Target, bacterial RepA: MIRLAVKARGSEVQKTMAKYTKRRDKRGYEWKSAYREKEALMLERGYPEVSPHDFYRELFPAGSLQQEPEDGKGNIIATQIRPSGKGRTRQWVIDDSLKMLDKVIGDRFGLIPPISFYGKSHTKENAHELFAVVVDVDYVGKQQLKNLLKQFGNGVQLRPTYLVSSGKGVHLYYFLQEPVQLYRNREEVLAELKEAFIRRLWNDTSSIRPDSPDITGIYQGFRCVGSQSKLGADFPVKAYKLSENRYTLEDIKASIPSCKVDLAPLYEKPRRK

Starting design, a 79-residue minibinder: GMSFDDELDEIMNLFFMDSDFSREARDSYDRHMREFRRLVRQGMSEPDALYERIKAMMEDPDADDDIIMLLFEFLLENL

A model of the two together, with the target as the first chain:
Amino acid sequence: MIRLAVKARGSEVQKTMAKYTKRRDKRGYEWKSAYREKEALMLERGYPEVSPHDFYRELFPAGSLQQEPEDGKGNIIATQIRPSGKGRTRQWVIDDSLKMLDKVIGDRFGLIPPISFYGKSHTKENAHELFAVVVDVDYVGKQQLKNLLKQFGNGVQLRPTYLVSSGKGVHLYYFLQEPVQLYRNREEVLAELKEAFIRRLWNDTSSIRPDSPDITGIYQGFRCVGSQSKLGADFPVKAYKLSENRYTLEDIKASIPSCKVDLAPLYEKPRRK
Amino acid sequence: GMSFDDELDEIMNLFFMDSDFSREARDSYDRHMREFRRLVRQGMSEPDALYERIKAMMEDPDADDDIIMLLFEFLLENL
């Protein structure tokens, strides 16, 4: 028996969407206030906000991306997400000039991973070099941010290069001293190290929801600095500089007490994709 | 071109590259899309089946607000 509950008509769908949008905005009020409190805290503590262009230039240093055809360098692949019919979801290739960053900065839903790529799409097969280890800690209120900043200051947690306010959470960017080539035989060890690092940083002092951290992989995209967060257009993703530090993967491992990850595969003969 | 199903799958593959989606949100989406496909196999039109699932997702505490809004916008453009 086919059940026809309600036919999808444009006017009815728009009405339902409007009701939902109103409910959603009310549910987000507490986090919108927390966003402003976190913003004020970062500025009061003297951590400078960095423009999106300056942030990505520091993440991907000049000369690290393609300048000429076939020069052996990769590019940023930025994703601009759109529903069908409102323009197309697009992936933008951004070379060393960074001019094409403007396609996603300020956008509703832009993603940039901390990875350079060969080719034109964000795939494991195209991945070339990793420029930062990035840890997403979600459900970070004002007190949780205070706890993180204290732990960075006293050395309990490794101080990131940048703290990015992503709306309800933070992205902690640990810039690498040298880009790490993403050879096939390194994928498992990099994922293991990142998981251990996430479990170190996402805990009962840094998150309101400590019990099930989201374990993201090394190829995950992150909301573009300068794009909108999930909280809406008035709550952009902002980058705050915490240090001039750049790290090796050994530095990251050393920051995790009792870390069992064996980094030996990083020194083995590369196996190409 | 692309069918309704194929276009939605392409868009959602790109969305799930975003680290801001929780495991619960991804699981919720997968559950609702399995039901969407079941409804279509039983004879419901794709727009009607998607609308039913969007309404169910609105009441699912694990569903992600950005995914719900994407599905609304996709539905409106394909009516």
């Amino acid at each position: 028996m086919i059940r026809l509950a309600v036919k999808a008509r444009g006017s009815e769908v728009q009405k339902t969407m409007a009701k939902y949008t109103k409910r959603r905005d009310k549910r987000g009020y507490e986090w919108k206030s927390a966003y402003r409190e976190k913003e004020a805290l970062m500025l009061e503590r003297g951590y400078p906000e960095v423009s999106p262009h300056d942030f990505y230039r520091e993440l991907f240093p000049a000369g690290s991306l393609q300048q000429e055809p076939e020069d052996g360098k990769g590019n940023i692949i930025a994703t601009q997400i759109r529903p069908s019919g409102k323009g197309r979801t697009r992936q933008w290739v951004i070379d060393d000039s960074l001019k094409m960053l403007d396609k996603v900065i300020g956008d509703r839903f832009g993603l940039i991973p901390p990875i350079s790529f060969y080719g034109k799409s964000h795939t494991k097969e195209n991945a070339h070099e990793l420029f930062a280890v990035v840890v997403d800690v979600d459900y970070v209120g004002k007190q949780q941010l205070k706890n993180l900043l204290k732990q960075f200051g006293n050395g309990v947690q490794l101080r990131p290069t940048y703290l990015v306010s992503s709306g309800k959470g933070v992205h902690l960017y640990y810039f690498l001293q040298e880009p790490v080539q993403l050879y096939r035989n390194r994928e498992e060890v990099l994922a293991e190290l990142k998981e251990a690092f996430i479990r170190r940083l996402w805990n009962d002092t840094s998150s309101i929801r400590p019990d099930s951290p989201d374990i993201t992989g090394i190829y995950q995209g992150f909301r573009c600095v300068g794009s909108q967060s999930k909280l809406g257009a008035d709550f952009p993703v902002k980058a705050y500089k915490l240090s001039e530090n750049r790290y090796t993967l050994e530095d990251i491992k050393a920051s995790i007490p009792s870390c069992k990850v064996d980094l030996a595969p990083l020194y083995e003969k590369p196996r190409r994709k | 071109g692309m069918s309704f199903d194929d276009e939605l799958d392409e868009i959602m593959n790109l969305f799930f590259m975003d680290s801001d989606f929780s495991r619960e949100a991804r699981d919720s989406y997968d559950r609702h899309m399995r039901e969407f496909r079941r409804l279509v196999r039983q004879g419901m039109s794709e727009p009607d089946a998607l609308y039913e699932r969007i309404k169910a997702m609105m009441e699912d505490p694990d569903a992600d607000d950005d995914i719900i809004m994407l599905l609304f916008e996709f539905l409106l453009e394909n009516l």

The site has two parts. A target helix running through V13, T16, M17, Y20, R23 and R27 faces binder helices 3 and 4. Nearby target strands and loops, including F109, H122, R223 and K230, meet binder helix 1, the loop after it and the start of helix 4. All structures and outcomes here are computed predictions, with no experimental measurements behind them.

## Candidate 1: Y51V

In the prediction, Y51V leaves the binder about as sticky toward the target as the starting design. Y51, on helix 3, rests against target A8, V13 and T16 and hydrogen-bonds to T16, whereas valine only grazes V13. Those contacts seem dispensable, but the edit gains nothing, so the starting design remains the current lead.

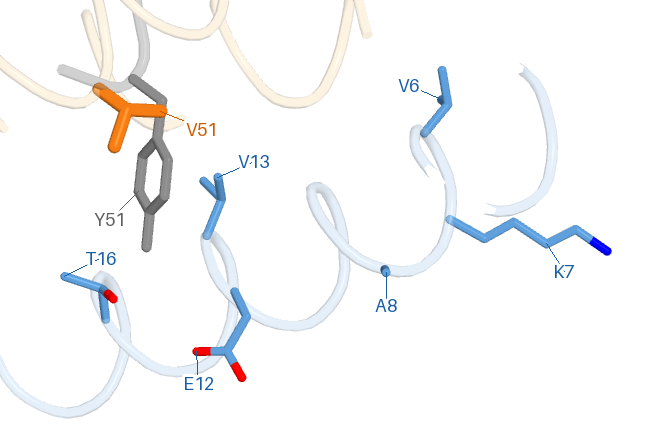
Binder edit Y51V near target A8, V13 and T16, with the old side chain gray, the new one orange and target residues blue. Here and below, any dashes link polar atoms that lie close in one sampled model; the text goes by what most predictions agree on, which may be fewer bonds.

## Candidate 2: D48N

The modelled interaction is essentially unaffected by D48N. On helix 3, D48 touches target K7 and hydrogen-bonds to the backbone of A8. The neutral asparagine holds no lasting contact, which suggests that these interactions contribute little. The edit is not kept.

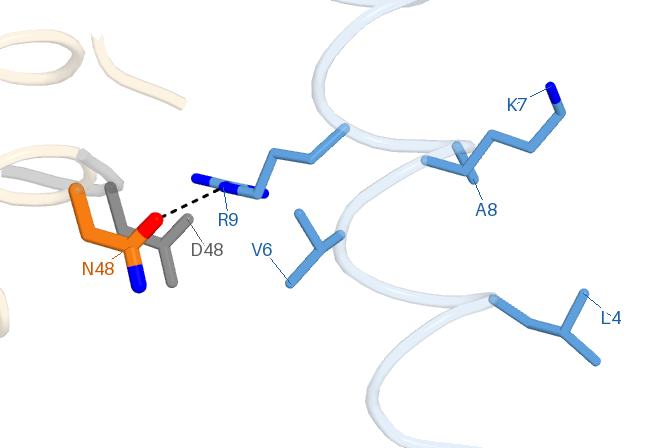
Binder edit D48N near target K7, A8 and R9.

## Candidate 3: E52A

Variant E52A has a predicted affinity similar to the current lead's. This helix 3 glutamate only brushes target A5 and V6, so there is probably little to lose when alanine falls out of reach. The current lead is unchanged.

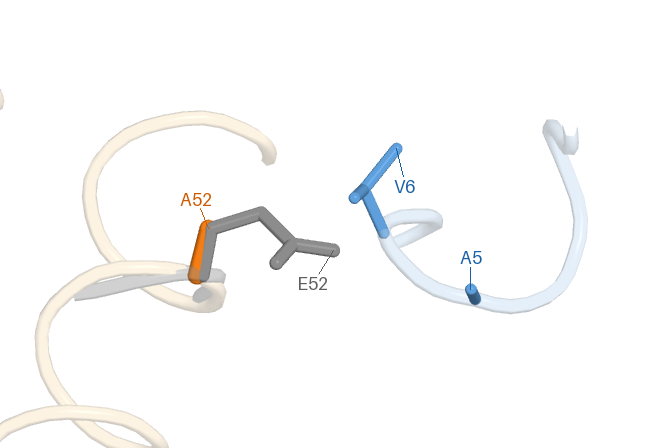
Binder edit E52A beside target A5 and V6.

## Candidate 4: F15M and Y51F

Together, F15M and Y51F are expected to bind more tightly than the current lead. On helix 1, methionine takes over the phenylalanine's contacts with target I81 and F109. F51 gives up target A8 and the hydrogen bond to T16, settling against E12, V13 and T16. Binder E77 also shifts from target G85 to K86.

A better nonpolar fit is plausible, but neither edit is tested alone, so the credit cannot be divided. Both are carried forward.

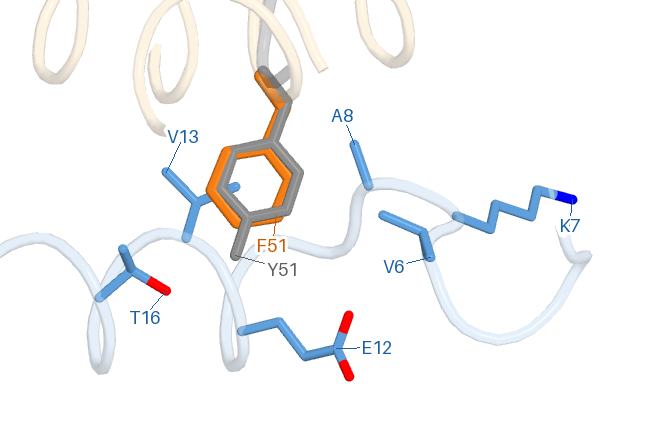
Binder edit Y51F near target E12, V13 and T16.

## Candidate 5: E73K and L79V

E73K with L79V renders the binder less sticky in the prediction. On helix 4, E73 lies against target P83 and forms a salt bridge with R108; lysine instead puts a positive charge beside that arginine. At the binder's C terminus, L79 contacts target A8 and R9, while the shorter valine just skims V6 and G10.

Repulsion, lost packing or both could be responsible, despite binder D66 switching its salt bridge from target R223 to R108. Neither edit is kept.

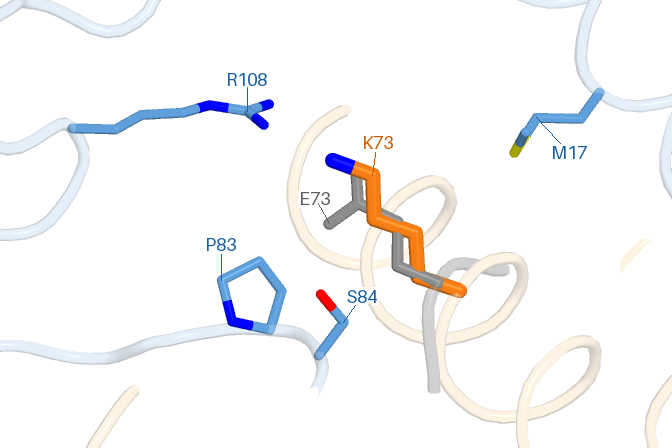
Binder edit E73K near target P83, S84 and R108.

## Candidate 6: D20R

The computed interaction suffers with D20R, in the loop after helix 1. D20 sits near the like-charged target D136, but it hydrogen-bonds to H171 and makes a backbone hydrogen bond with K230. Arginine touches K230, loses both bonds and approaches target R223, apparently trading one charge conflict for another. D20 stays.

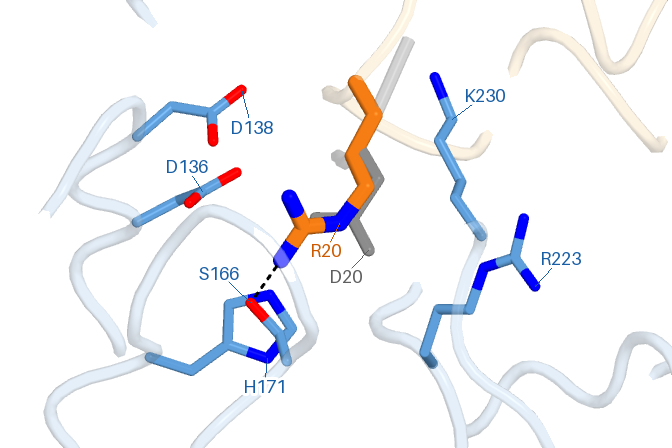
Binder edit D20R among target D136, H171, R223 and K230.

## Candidate 7: M58T

Predicted affinity is higher for M58T than for the current lead. On helix 3, methionine leans on target T16 and Y20 and makes a backbone hydrogen bond with R23. Threonine lets go of T16, keeps the other two contacts and adds a hydrogen bond to R23. That bond may explain why a small polar side chain suits this spot. The edit joins the current lead.

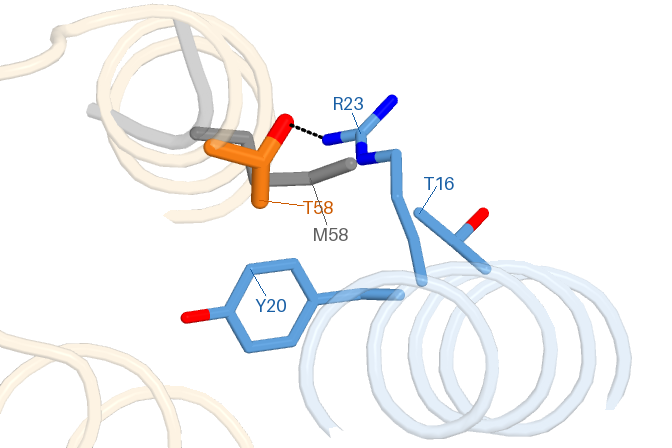
Binder edit M58T beside target T16, Y20 and R23.

## Candidate 8: D65K and F74D

The pair D65K and F74D, both on helix 4, is expected to bind far more loosely than the current lead. D65 hydrogen-bonds to target Y20, touches R24 and forms a salt bridge with R27; lysine retains only the R24 contact. F74 rests on target S84, while aspartate finds no stable partner.

A positive charge seems ill suited to this arginine-rich stretch, but losing the aromatic ring may also matter. Both edits are dropped.

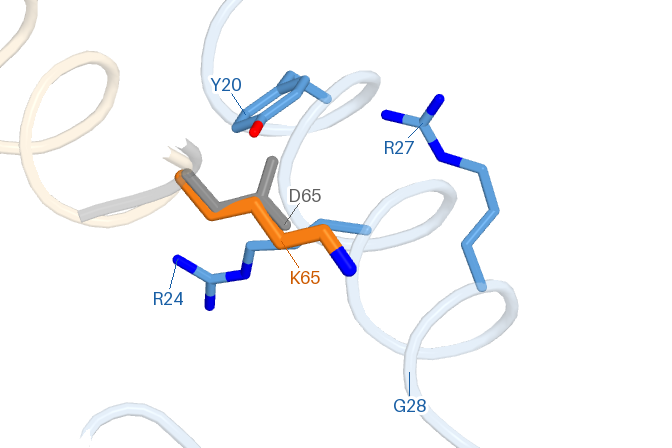
Binder edit D65K near target Y20, R24 and R27.

## Candidate 9: D66E

As modelled, D66E makes the binder far stickier toward the target. At this helix 4 position, both acids form salt bridges with target R223 and K230, so the partners alone do not explain the large gain. Glutamate's extra methylene may allow better geometry. Elsewhere, binder L14 gains contact with target T89, and binder D20 with K230. The edit is carried forward.

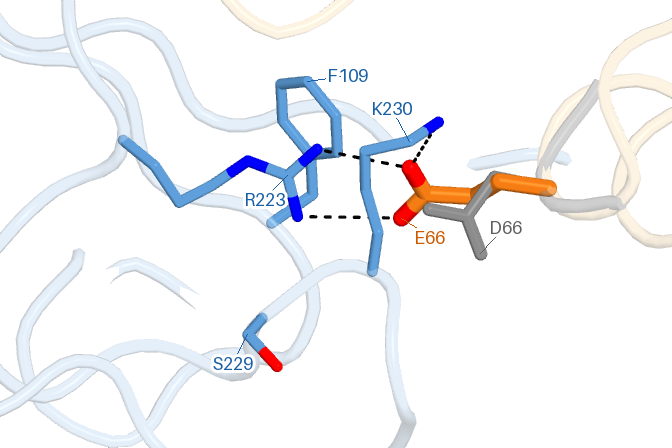
Binder edit D66E beside target R223 and K230.

## Candidate 10: D18W

The predicted interaction with the target weakens in the D18W variant. In the loop after helix 1, D18 nestles against target F109 and L111 and pairs with R223. Tryptophan instead lies against target T79 and H122, and neighbouring binder M17 loses its backbone hydrogen bonds with Q220 and G221. The bulky ring probably displaces this segment as well as removing the salt bridge. D18 stays.

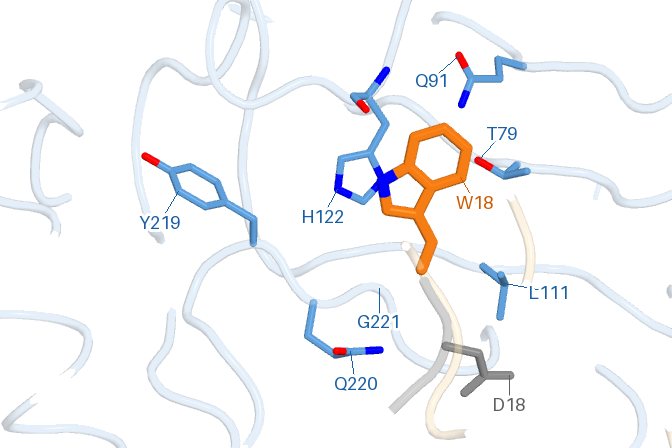
Binder edit D18W near target T79, L111, H122 and G221.

## Candidate 11: D64L

Variant D64L has far lower computed affinity than the current lead. D64, in the loop before helix 4, forms a salt bridge with target K230. Leucine makes no persistent contact, and binder E66 loses its own bridge to K230, suggesting that the two acids hold this lysine together. The edit is set aside.

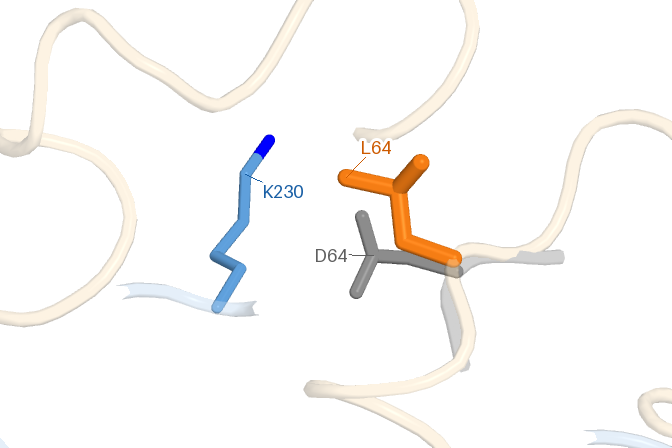
Binder edit D64L beside target K230.

## Candidate 12: M17Q

In predicted binding, the binder edit M17Q is probably indistinguishable from the current lead. At the end of helix 1, either side chain touches target H122 while the backbone bonds with Q220 and G221 persist. Glutamine adds hydrogen bonds to H122, perhaps offset by the cost of taking its amide out of water. Methionine is retained.

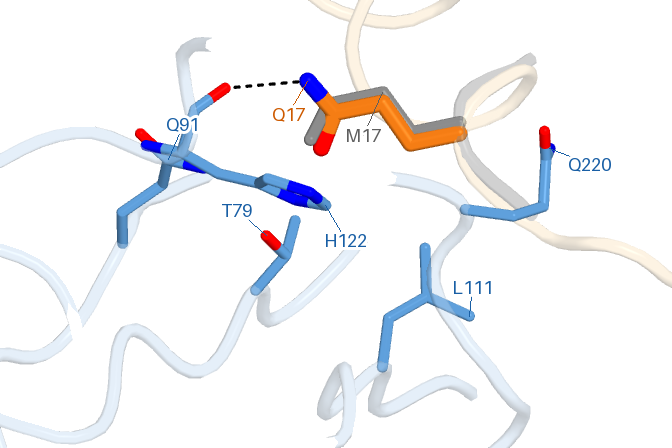
Binder edit M17Q near target H122 and Q220.

## Candidate 13: L75F

L75F leaves the modelled binder less sticky toward the target. On helix 4, leucine contacts target V13, and phenylalanine reaches both V13 and R9. The contacts do not explain the decline, though the larger, stiffer side chain may fit awkwardly. L75 stays.

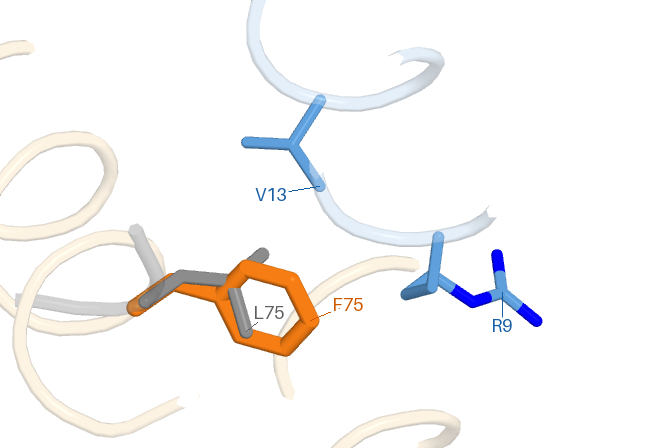
Binder edit L75F beside target R9 and V13.

## Candidate 14: F72L

The interaction is predicted to suffer with F72L. The ring of F72, on helix 4, spans target T16, M17 and Y20, whereas leucine reaches only target M17. Binder T58 also loses a hydrogen bond to R23. Leucine seems too small to cover this surface and is not kept.

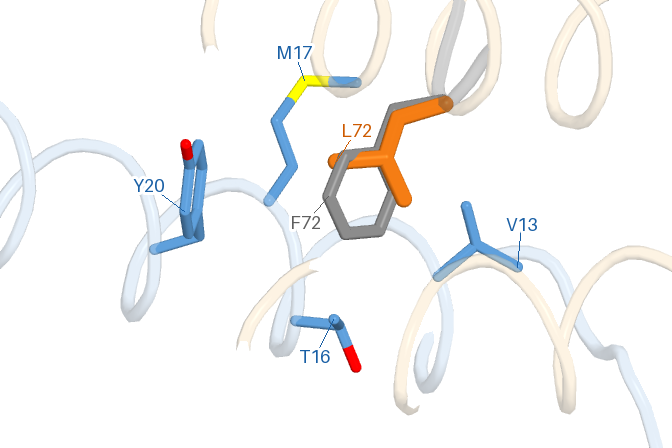
Binder edit F72L near target T16, M17 and Y20.

## The resulting design

The best design overall carries F15M, Y51F, M58T and D66E, and is predicted to bind far better than the start, with a confidently modelled interface.

Its sequence: GMSFDDELDEIMNLMFMDSDFSREARDSYDRHMREFRRLVRQGMSEPDALFERIKAMTEDPDADDEIIMLLFEFLLENL

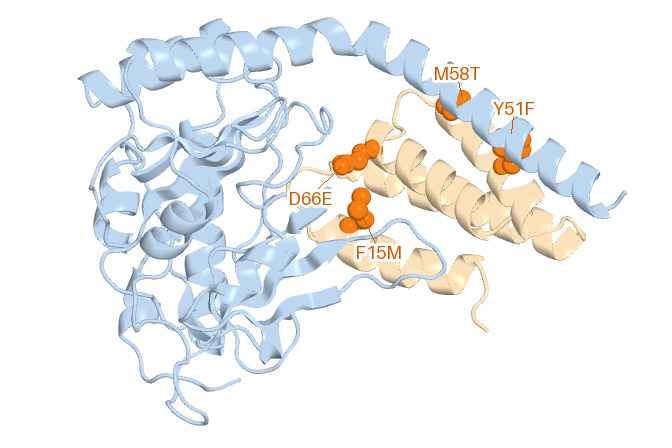
The final complex, with the target pale blue, the binder pale orange and side chains that differ from the start as orange spheres.

Above all, the predictions favor acidic binder residues facing the target's basic ones: D64 at K230, glutamate rather than aspartate at 66 for R223 and K230, and D18 at R223. D65 at R27 and E73 at R108 fit this pattern, though their evidence comes from paired edits. Binder D20 is worth keeping for its hydrogen bond to target H171.

Along the target helix, they favor an aromatic ring at binder position 72, leucine at 75 and threonine at 58. M15 and F51 are supported as a pair, while positions 17, 48, 51 and 52 tolerate the single edits tried. They argue against placing positive charges near the target's arginines, removing the acid at 64, or putting bulky rings at 18 or 75.